User: The target is a pherophorin domain-containing protein from Agaricales, possibly a single domain of it: MLSAKSLFIAISTVVLTVSKANAFTGRATWDSLGTTPCPVQCTPLTDFRVALPVDLFPNGEHCCEKVQVTYQGTSLDVTFTDLFLAGQGSFNISLSNQAFAELAPLELDQISPVTWNFV

The starting binder is this nanobody: QVQLQESGGGLVQPGGSLRLSCAASGFTSNVYAMSWVRQAPGEGREWVSSIVIIWDSSYYDDSVKGRFTIARDNVKNTLYLLMDSLKSDDTAVYYCTTKTLSEGRHGRNDVWGQGTQVTVSS

Here is the predicted structure of the unmutated complex.
């Protein structure tokens, strides 16, 4: 039988593993993105936007939701406002130029790997 | 390249009706949605209605639900906005616009028409 002390240590270890969230991994490009992929205007309006793969949410799921994108330890919140054709069949994304510029120089054209997840 | 031309605007009395048309030429498979957006004098642009082609669905701002109907003629590539029960607050220039899928090429732009004036005045 485990002791009460050993049980609480195991619970603490489980809490520490919560930091490993399920995230998508791919490349990020940049483009001039629309403000909504969906039938309604995303609010509030933001310059920090993302286009997600066109085939990943075929019923408009998660439209206007916030996405956290991470590149080389730097994280940025963007809004899902557009659809990315070149991302079909992958987890590759396209960022607004304002969002991309927060992660890397625009001259790179693309960055990899990036991780992203809904928040 | 897509080109858009709106027509059908005009002066109507409150409670009246209009049908706007947007003729599209050069339509491409990357266009996934078409929309009506309006702008009153001295104000920002306001989304009115969209057809999302890839989902075959129509959507409306709350301010126009039940009064406006969006429709698309796929053969003619023409978008319509049927406006009923018009109010003075509907006075604006109405623009037709397309949305294309992002390709990650740094130069993508949505296309806008030149607009058609709708004036609702007694």
């Amino acid at each position: 039988m485990l002791s009460a002390k050993s049980l609480f240590i195991a619970i603490s270890t489980v809490v520490l593993t919560v930091s490993k969230a399920n995230a998508f991994t791919g490349r990020a490009t940049w483009d001039s993105l629309g403000t909504t992929p969906c039938p309604v205007q995303c609010t509030p309006l933001t310059d920090f936007r993302v286009a997600l793969p066109v085939d990943l949410f075929p019923n408009g799921e998660h439209c206007c939701e916030k996405v956290q994108v991470t590149y080389q330890g730097t994280s940025l919140d963007v809004t899902f406002t557009d659809l990315f054709l070149a991302g079909q069949g992958s987890f590759n994304i396209s960022l607004s130029n304002q969002a991309f510029a927060e992660l890397a120089p625009l001259e790179l054209d693309q960055i990899s790997p990036v991780t992203w997840n809904f928040v | 390249q897509v080109q858009l031309q709106e027509s059908g605007g005009g002066l109507v009395q409150p409670g009246g009706s209009l049908r706007l048309s947007c003729a599209a030429s050069g339509f491409t498979s990357n266009v996934y949605a078409m929309s009506w957006v309006r702008q009153a004098p001295g104000e920002g642009r306001e989304w009115v209605s969209s057809i999302v082609i890839i989902w075959d669905s129509s959507y409306y701002d709350d301010s126009v639900k039940g009064r406006f109907t969006i429709a698309r003629d796929n053969v003619k590539n023409t978008l319509y906005l049927l406006m009923d029960s018009l109010k003075s607050d509907d006075t604006a220039v109405y623009y037709c616009t397309t949305k294309t899928l992002s390709e990650g090429r740094h130069g993508r732009n949505d296309v806008w028409g030149q607009g058609t004036q709708v004036t609702v005045s007694s």

Where is the site?

Expert: It spans the target's strand and loop from Thr29 to Gln41, the strand and helix from Asp82 to Ala86, and nearby loops. Effects on binding come from calculation rather than experiment, and the structures are computed too. Numbering is sequential along each chain, not by an antibody scheme, and residues belong to the nanobody unless marked as the target's.

User: What does Y32F + G104I + R105S do in the first round?

Expert: Tyr32 lies in CDR1, Gly104 and Arg105 in CDR3. Their contacts are unknown, because the starting design cannot be placed reliably on the target. The result is a predicted loss, and with the variant also unplaced, no contacts explain it. The start remains the running best.

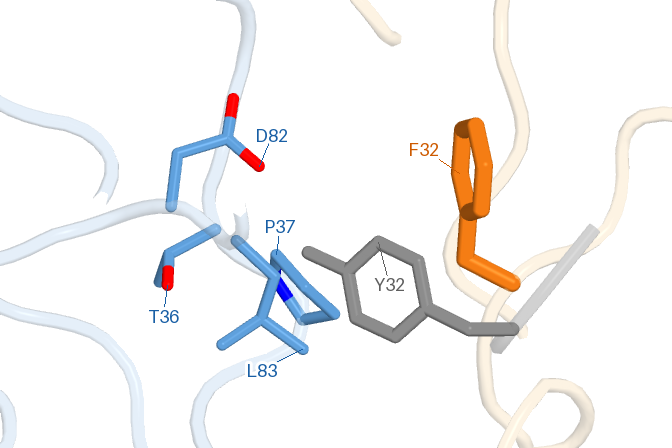
Y32F beside target Thr36, Pro37, Asp82 and Leu83, with the old side chain gray, the new one orange and target residues blue. These views use one predicted model apiece and draw its polar contacts as dashes; some don't hold up in repeat predictions, and the text doesn't count them.

User: And Y32W + W55R + G107P?

Expert: These alter one residue in each CDR, none with known partners. The variant is predicted to bind worse and is dropped. Its position is uncertain too, so the cause stays open.

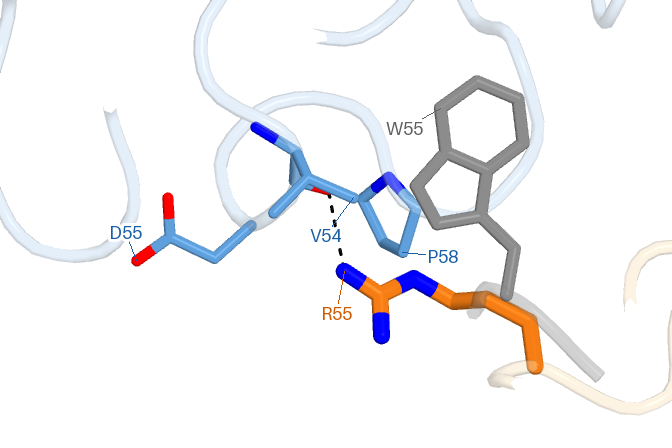
W55R near target Val54, Asp55 and Pro58, with the old binder laid onto the new pose.

User: What about K99N + T100I + E103T?

Expert: All three lie in CDR3, again without assignable contacts. Together they give a large predicted gain and become the running best.

The nanobody now has a defined pose. Asn99 hydrogen-bonds to the backbone of target Thr36, Ile100 grazes target Asp82, and Thr103 brushes target Asp31, Phe84 and Ala86. Removing Glu103 may relieve repulsion from target Asp31, while a short amide may suit the target loop better than a long lysine. No substitution can be credited alone.

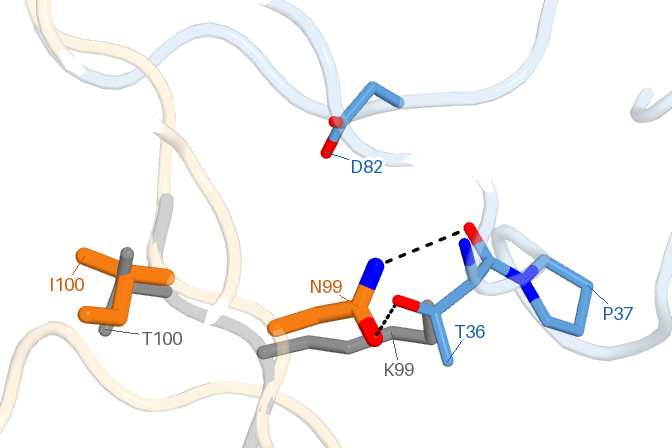
K99N + T100I beside target Thr36, Pro37 and Asp82.

User: From there, how does T103E + R105G + N109Y fare?

Expert: Thr103 sits lightly against target Asp31, to which the Arg105 backbone hydrogen-bonds. Asn109, also in CDR3, pairs backbones with target Ser32, rests on target Leu33 and hydrogen-bonds to target Asp82. Predicted binding is much weaker, and no reliable pose remains. Restoring a negative charge near target Asp31 may contribute, as may a bulky ring at position 109.

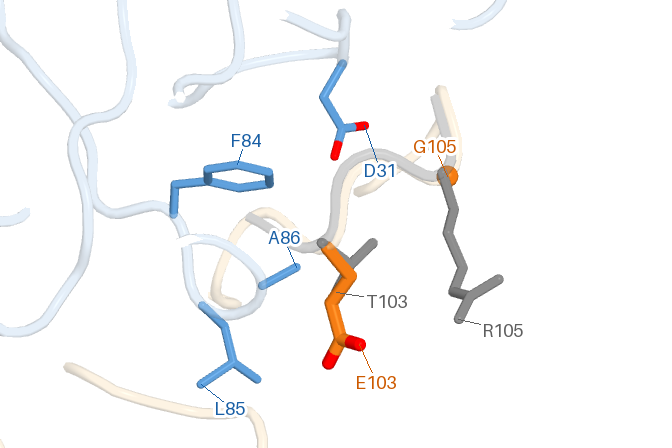
T103E + R105G near target Asp31, Phe84, Leu85 and Ala86.

User: What happens with Y32T + S50G + N109S?

Expert: Tyr32 hydrogen-bonds to target Asp82 and lies against target Leu83. Ser50 in CDR2 skims target Pro37 and Pro39, and Asn109 links target Ser32 and Asp82. The set is predicted to be highly damaging, leaving the placement unresolved. Serine may be too short to replace the asparagine.

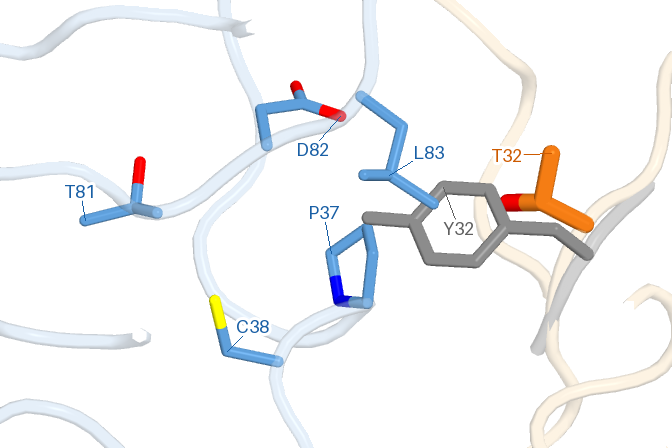
Y32T among target Pro37, Cys38, Thr81, Asp82 and Leu83.

User: And S29P + Y32A + R105H?

Expert: Ser29 in CDR1 has no lasting contact, Tyr32 meets target Asp82 and Leu83, and Arg105 bonds through its backbone to target Asp31. This combination is predicted to improve binding and becomes the running best.

Pro29 makes no steady contact, Ala32 just reaches target Pro37, and His105 keeps the backbone bond. Asn99 trades its bond to target Thr36 for bonds to the backbone and side chain of target Thr35. Asn109 adds one to the backbone of target Gly34, while framework Trp47 leaves target Val40. Removing the tyrosine ring may let CDR3 settle against this loop, although Thr32 brought no such rescue when Asn109 was also replaced.

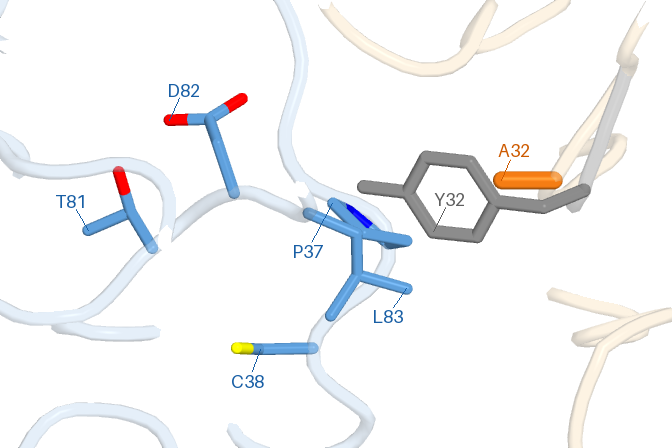
Y32A beside target Pro37, Cys38, Thr81, Asp82 and Leu83.

User: What does L101H + G104P + N109M do to that design?

Expert: In CDR3, Leu101 nestles against target Val54, Leu83 and Leu85, and the Gly104 backbone bonds to target Thr29 and Asp31. Asn109 engages target Ser32 through Thr35, plus Asp82. There is a large predicted loss, with no dependable pose. Histidine probably suits the hydrophobic patch poorly, proline constrains the backbone and removes its NH, and methionine lacks a side-chain amide.

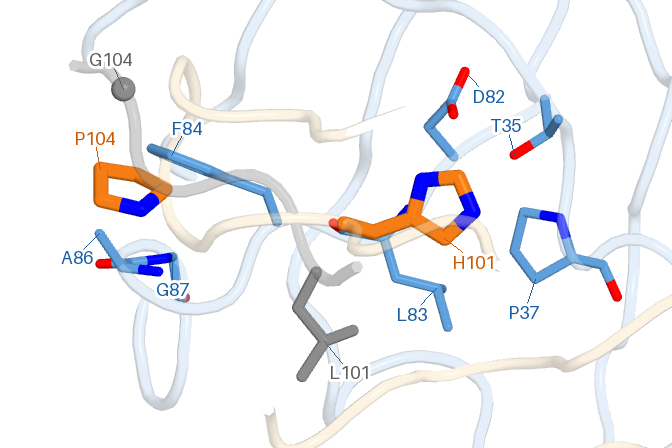
L101H + G104P near target Asp82, Leu83, Phe84 and Ala86, with the variant laid onto the earlier pose.

User: How about W55L + L101M + H106M?

Expert: Trp55 in CDR2 covers target Pro39, Pro58, Asn59, Gly60, Cys63 and Leu83. Leu101 occupies the hydrophobic patch, and His106 in CDR3 both packs against and hydrogen-bonds to target Trp30 and Asp109. The variant is predicted to bind far worse and cannot be placed with confidence. All the replacements are hydrophobic, which suggests that shape and polar groups matter too.

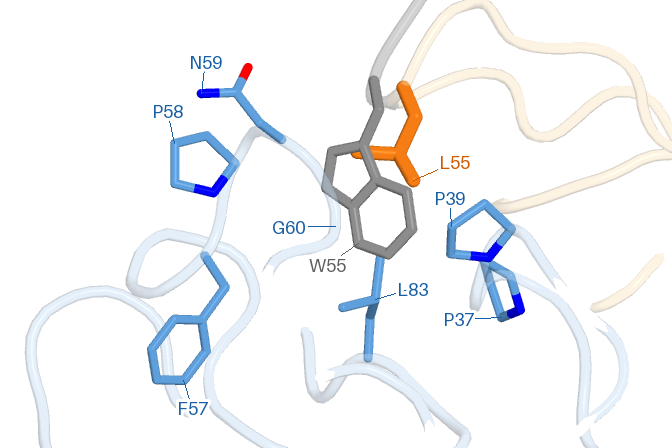
W55L near target Pro39, Phe57, Pro58, Asn59, Gly60 and Leu83.

User: And N99R + G104P + R108I?

Expert: Asn99 bonds to target Thr35 and leans on target Pro37, Gly104 bonds to target Thr29 and Asp31, and Arg108 in CDR3 grazes target Ser32. These substitutions are predicted to impair binding severely, and no clear pose emerges. Arginine may be too long for position 99, and proline may again distort the loop.

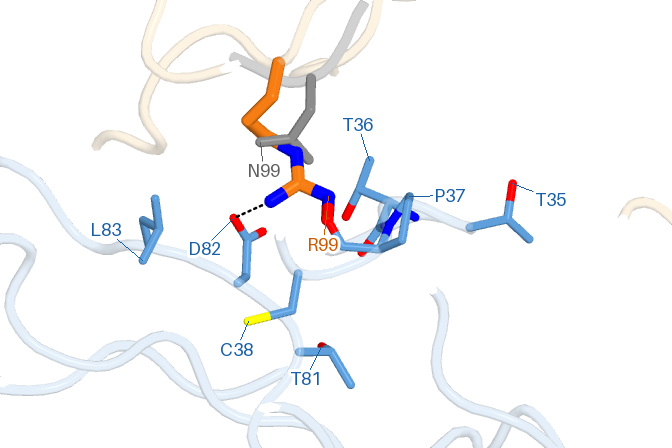
N99R beside target Thr35, Thr36, Pro37 and Asp82.

User: What follows from I100D + H105P + N109D?

Expert: Ile100 now has no stable partner, the His105 backbone bonds to target Asp31, and Asn109 ties the target loop to target Asp82. Predicted binding is far weaker, with the placement uncertain. Both new carboxylates could repel target Asp82, and proline cannot donate a backbone hydrogen bond.

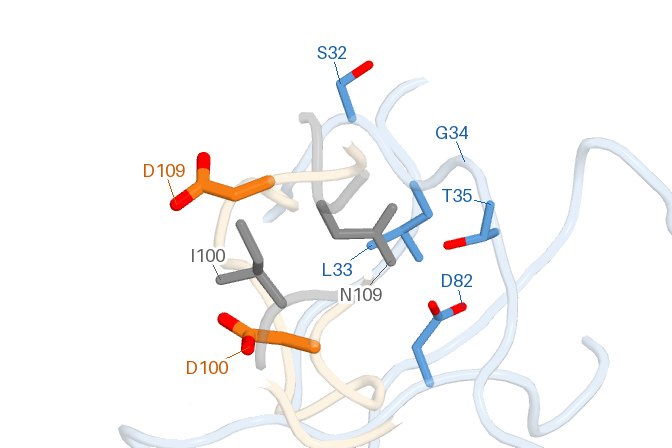
N109D + I100D near target Ser32 through Thr35 and Asp82, with the variant laid onto the earlier pose.

User: What about N30D + G107L + N109D?

Expert: Asn30 in CDR1 rests on target Leu85, while Gly107 and Asn109 both pair backbones with target Ser32. The round brings a large predicted loss.

A pose survives, but Asp30 and Asp109 make no steady contact, and Leu107 only brushes target Asp31. Trp55 loses target Pro39, and Gly104 loses target Thr29. New contacts, including a salt bridge from Arg108 to target Asp82, apparently cannot make up for the lost backbone pairing.

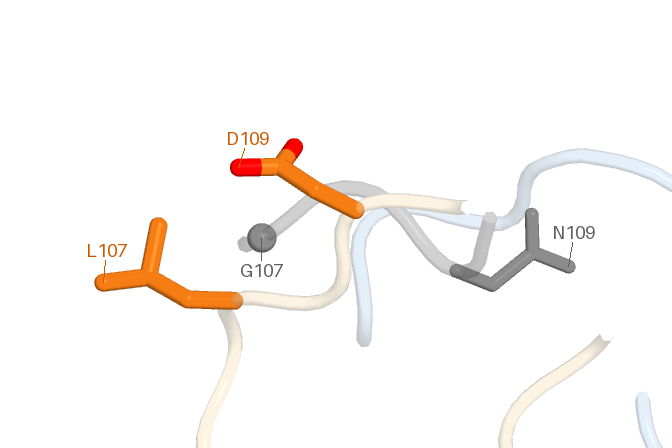
N109D + G107L, with the old binder laid onto the new pose and no target residue near enough to draw.

User: And N30S + A32G + N109R?

Expert: Asn30 contacts target Leu85, Ala32 skims target Pro37, and Asn109 bonds to target Ser32, Gly34, Thr35 and Asp82. This variant is predicted to bind much worse.

Ser30 scarcely reaches target Leu85, and Gly32 has no lasting contact. Arg109 forms a salt bridge with target Asp82 and bonds to the backbone of target Ser32, but the bonds to target Gly34 and Thr35 disappear, including those from Asn99. Leu101 also loses target Val54. Complementary charge seems a poor exchange for the close fit of asparagine.

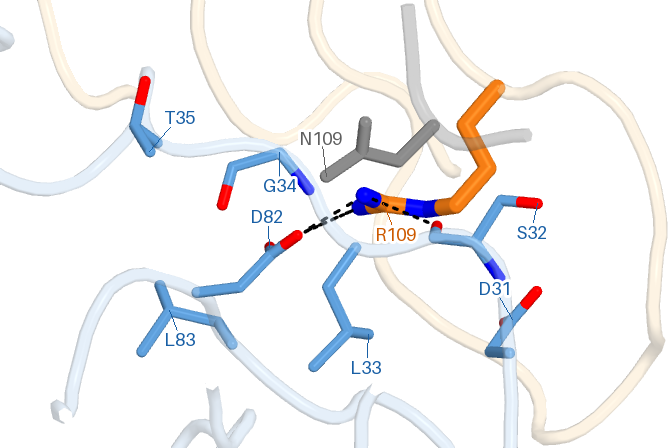
N109R among target Asp31 through Thr35, Asp82 and Leu83.

User: How does N99L + L101V + T103Y fare?

Expert: Asn99 bonds to target Thr35, Leu101 covers the hydrophobic patch, and Thr103 lies at the edge of target Asp31, Phe84 and Ala86. The set is predicted to be very damaging and yields no trustworthy pose. Leucine cannot form side-chain hydrogen bonds, valine may fall short of the patch, and tyrosine may crowd its neighbors.

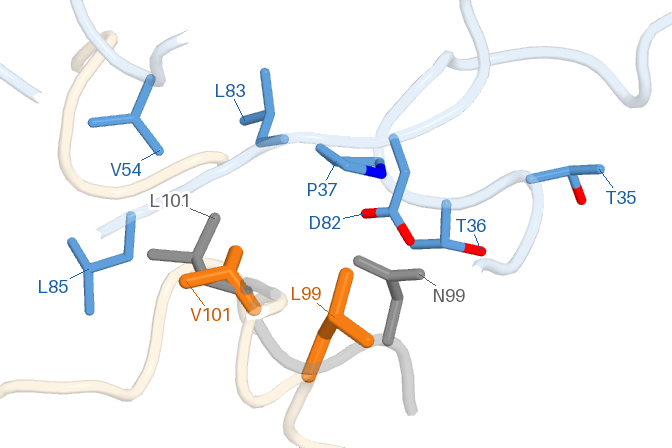
N99L + L101V near target Thr35, Pro37, Val54, Leu83 and Leu85.

User: What does T97V + L101G + N109L do?

Expert: Thr97 in CDR3 sits against target Thr35, Leu101 against target Val54, Leu83 and Leu85, and Asn109 along target Ser32 through Thr35. The substitutions are predicted to impair binding greatly.

Val97 and Leu109 lack steady contacts, Gly101 only grazes the two target leucines, and Asn99 lets go of target Thr35. Ser102 gains bonds to target Asp31 and Ser94, but the lost packing and loop bonds probably outweigh them.

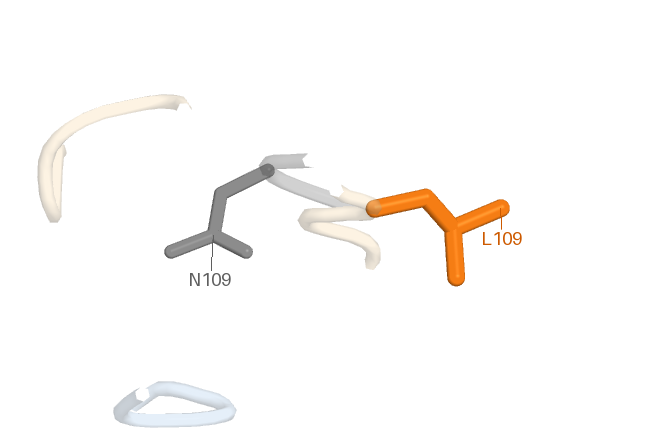
N109L, with the old binder laid onto the new pose and no target residue within drawing range.

User: And Y59I + T103Y + H106F?

Expert: Tyr59 in CDR2 rests on target Pro39, Thr103 lightly meets target Asp31, Phe84 and Ala86, and His106 bonds to target Trp30 and Asp109. The predicted loss is large, and the pose becomes uncertain. Phenylalanine keeps a ring but lacks histidine's hydrogen-bonding nitrogens, which may be part of the cause.

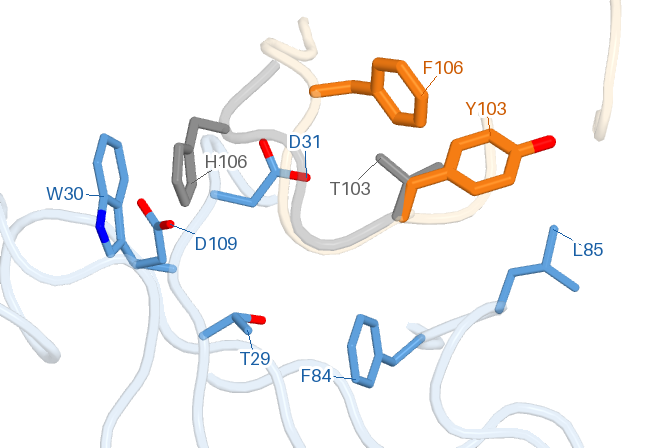
H106F + T103Y near target Trp30, Asp31, Phe84 and Asp109.

User: Which design is best overall?

Expert: The one carrying K99N + T100I + E103T and S29P + Y32A + R105H. It is predicted to bind far better than the start, with moderate confidence in the modelled interface. Its sequence is: QVQLQESGGGLVQPGGSLRLSCAASGFTPNVAAMSWVRQAPGEGREWVSSIVIIWDSSYYDDSVKGRFTIARDNVKNTLYLLMDSLKSDDTAVYYCTTNILSTGHHGRNDVWGQGTQVTVSS

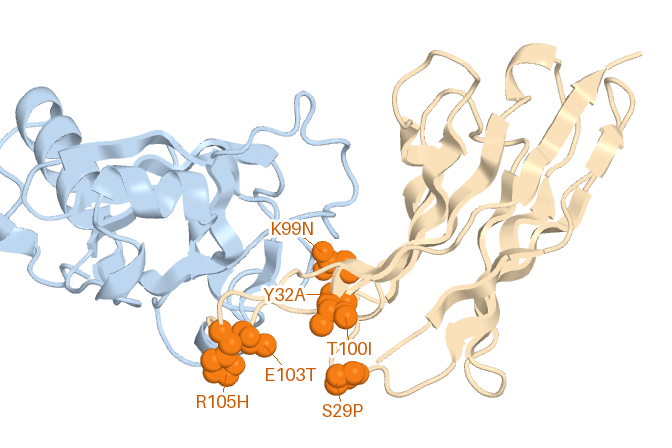
The final complex, with the target pale blue, the binder pale orange and side chains that differ from the start as orange spheres.

User: What does this target want from a binder?

Expert: The predictions favor a CDR3 that hydrogen-bonds through its backbone: Ser102 with target Leu83 and Leu85, and Gly104 through Gly107 with target Thr29 through Ser32. They favor compact, neutral amides at 99 and 109 for the loop around target Thr35, and a polar ring at 106. Leu101 and Trp55 supply hydrophobic packing, while small side chains, Ala32 and Thr103, appear to suit the margins.

They disfavor acidic residues near target Asp31 and Asp82, proline at 104 or 105, bulk at 99 or 103, and every tried replacement of Leu101 or Asn109. Because the substitutions always come in groups, each single-position preference remains an inference.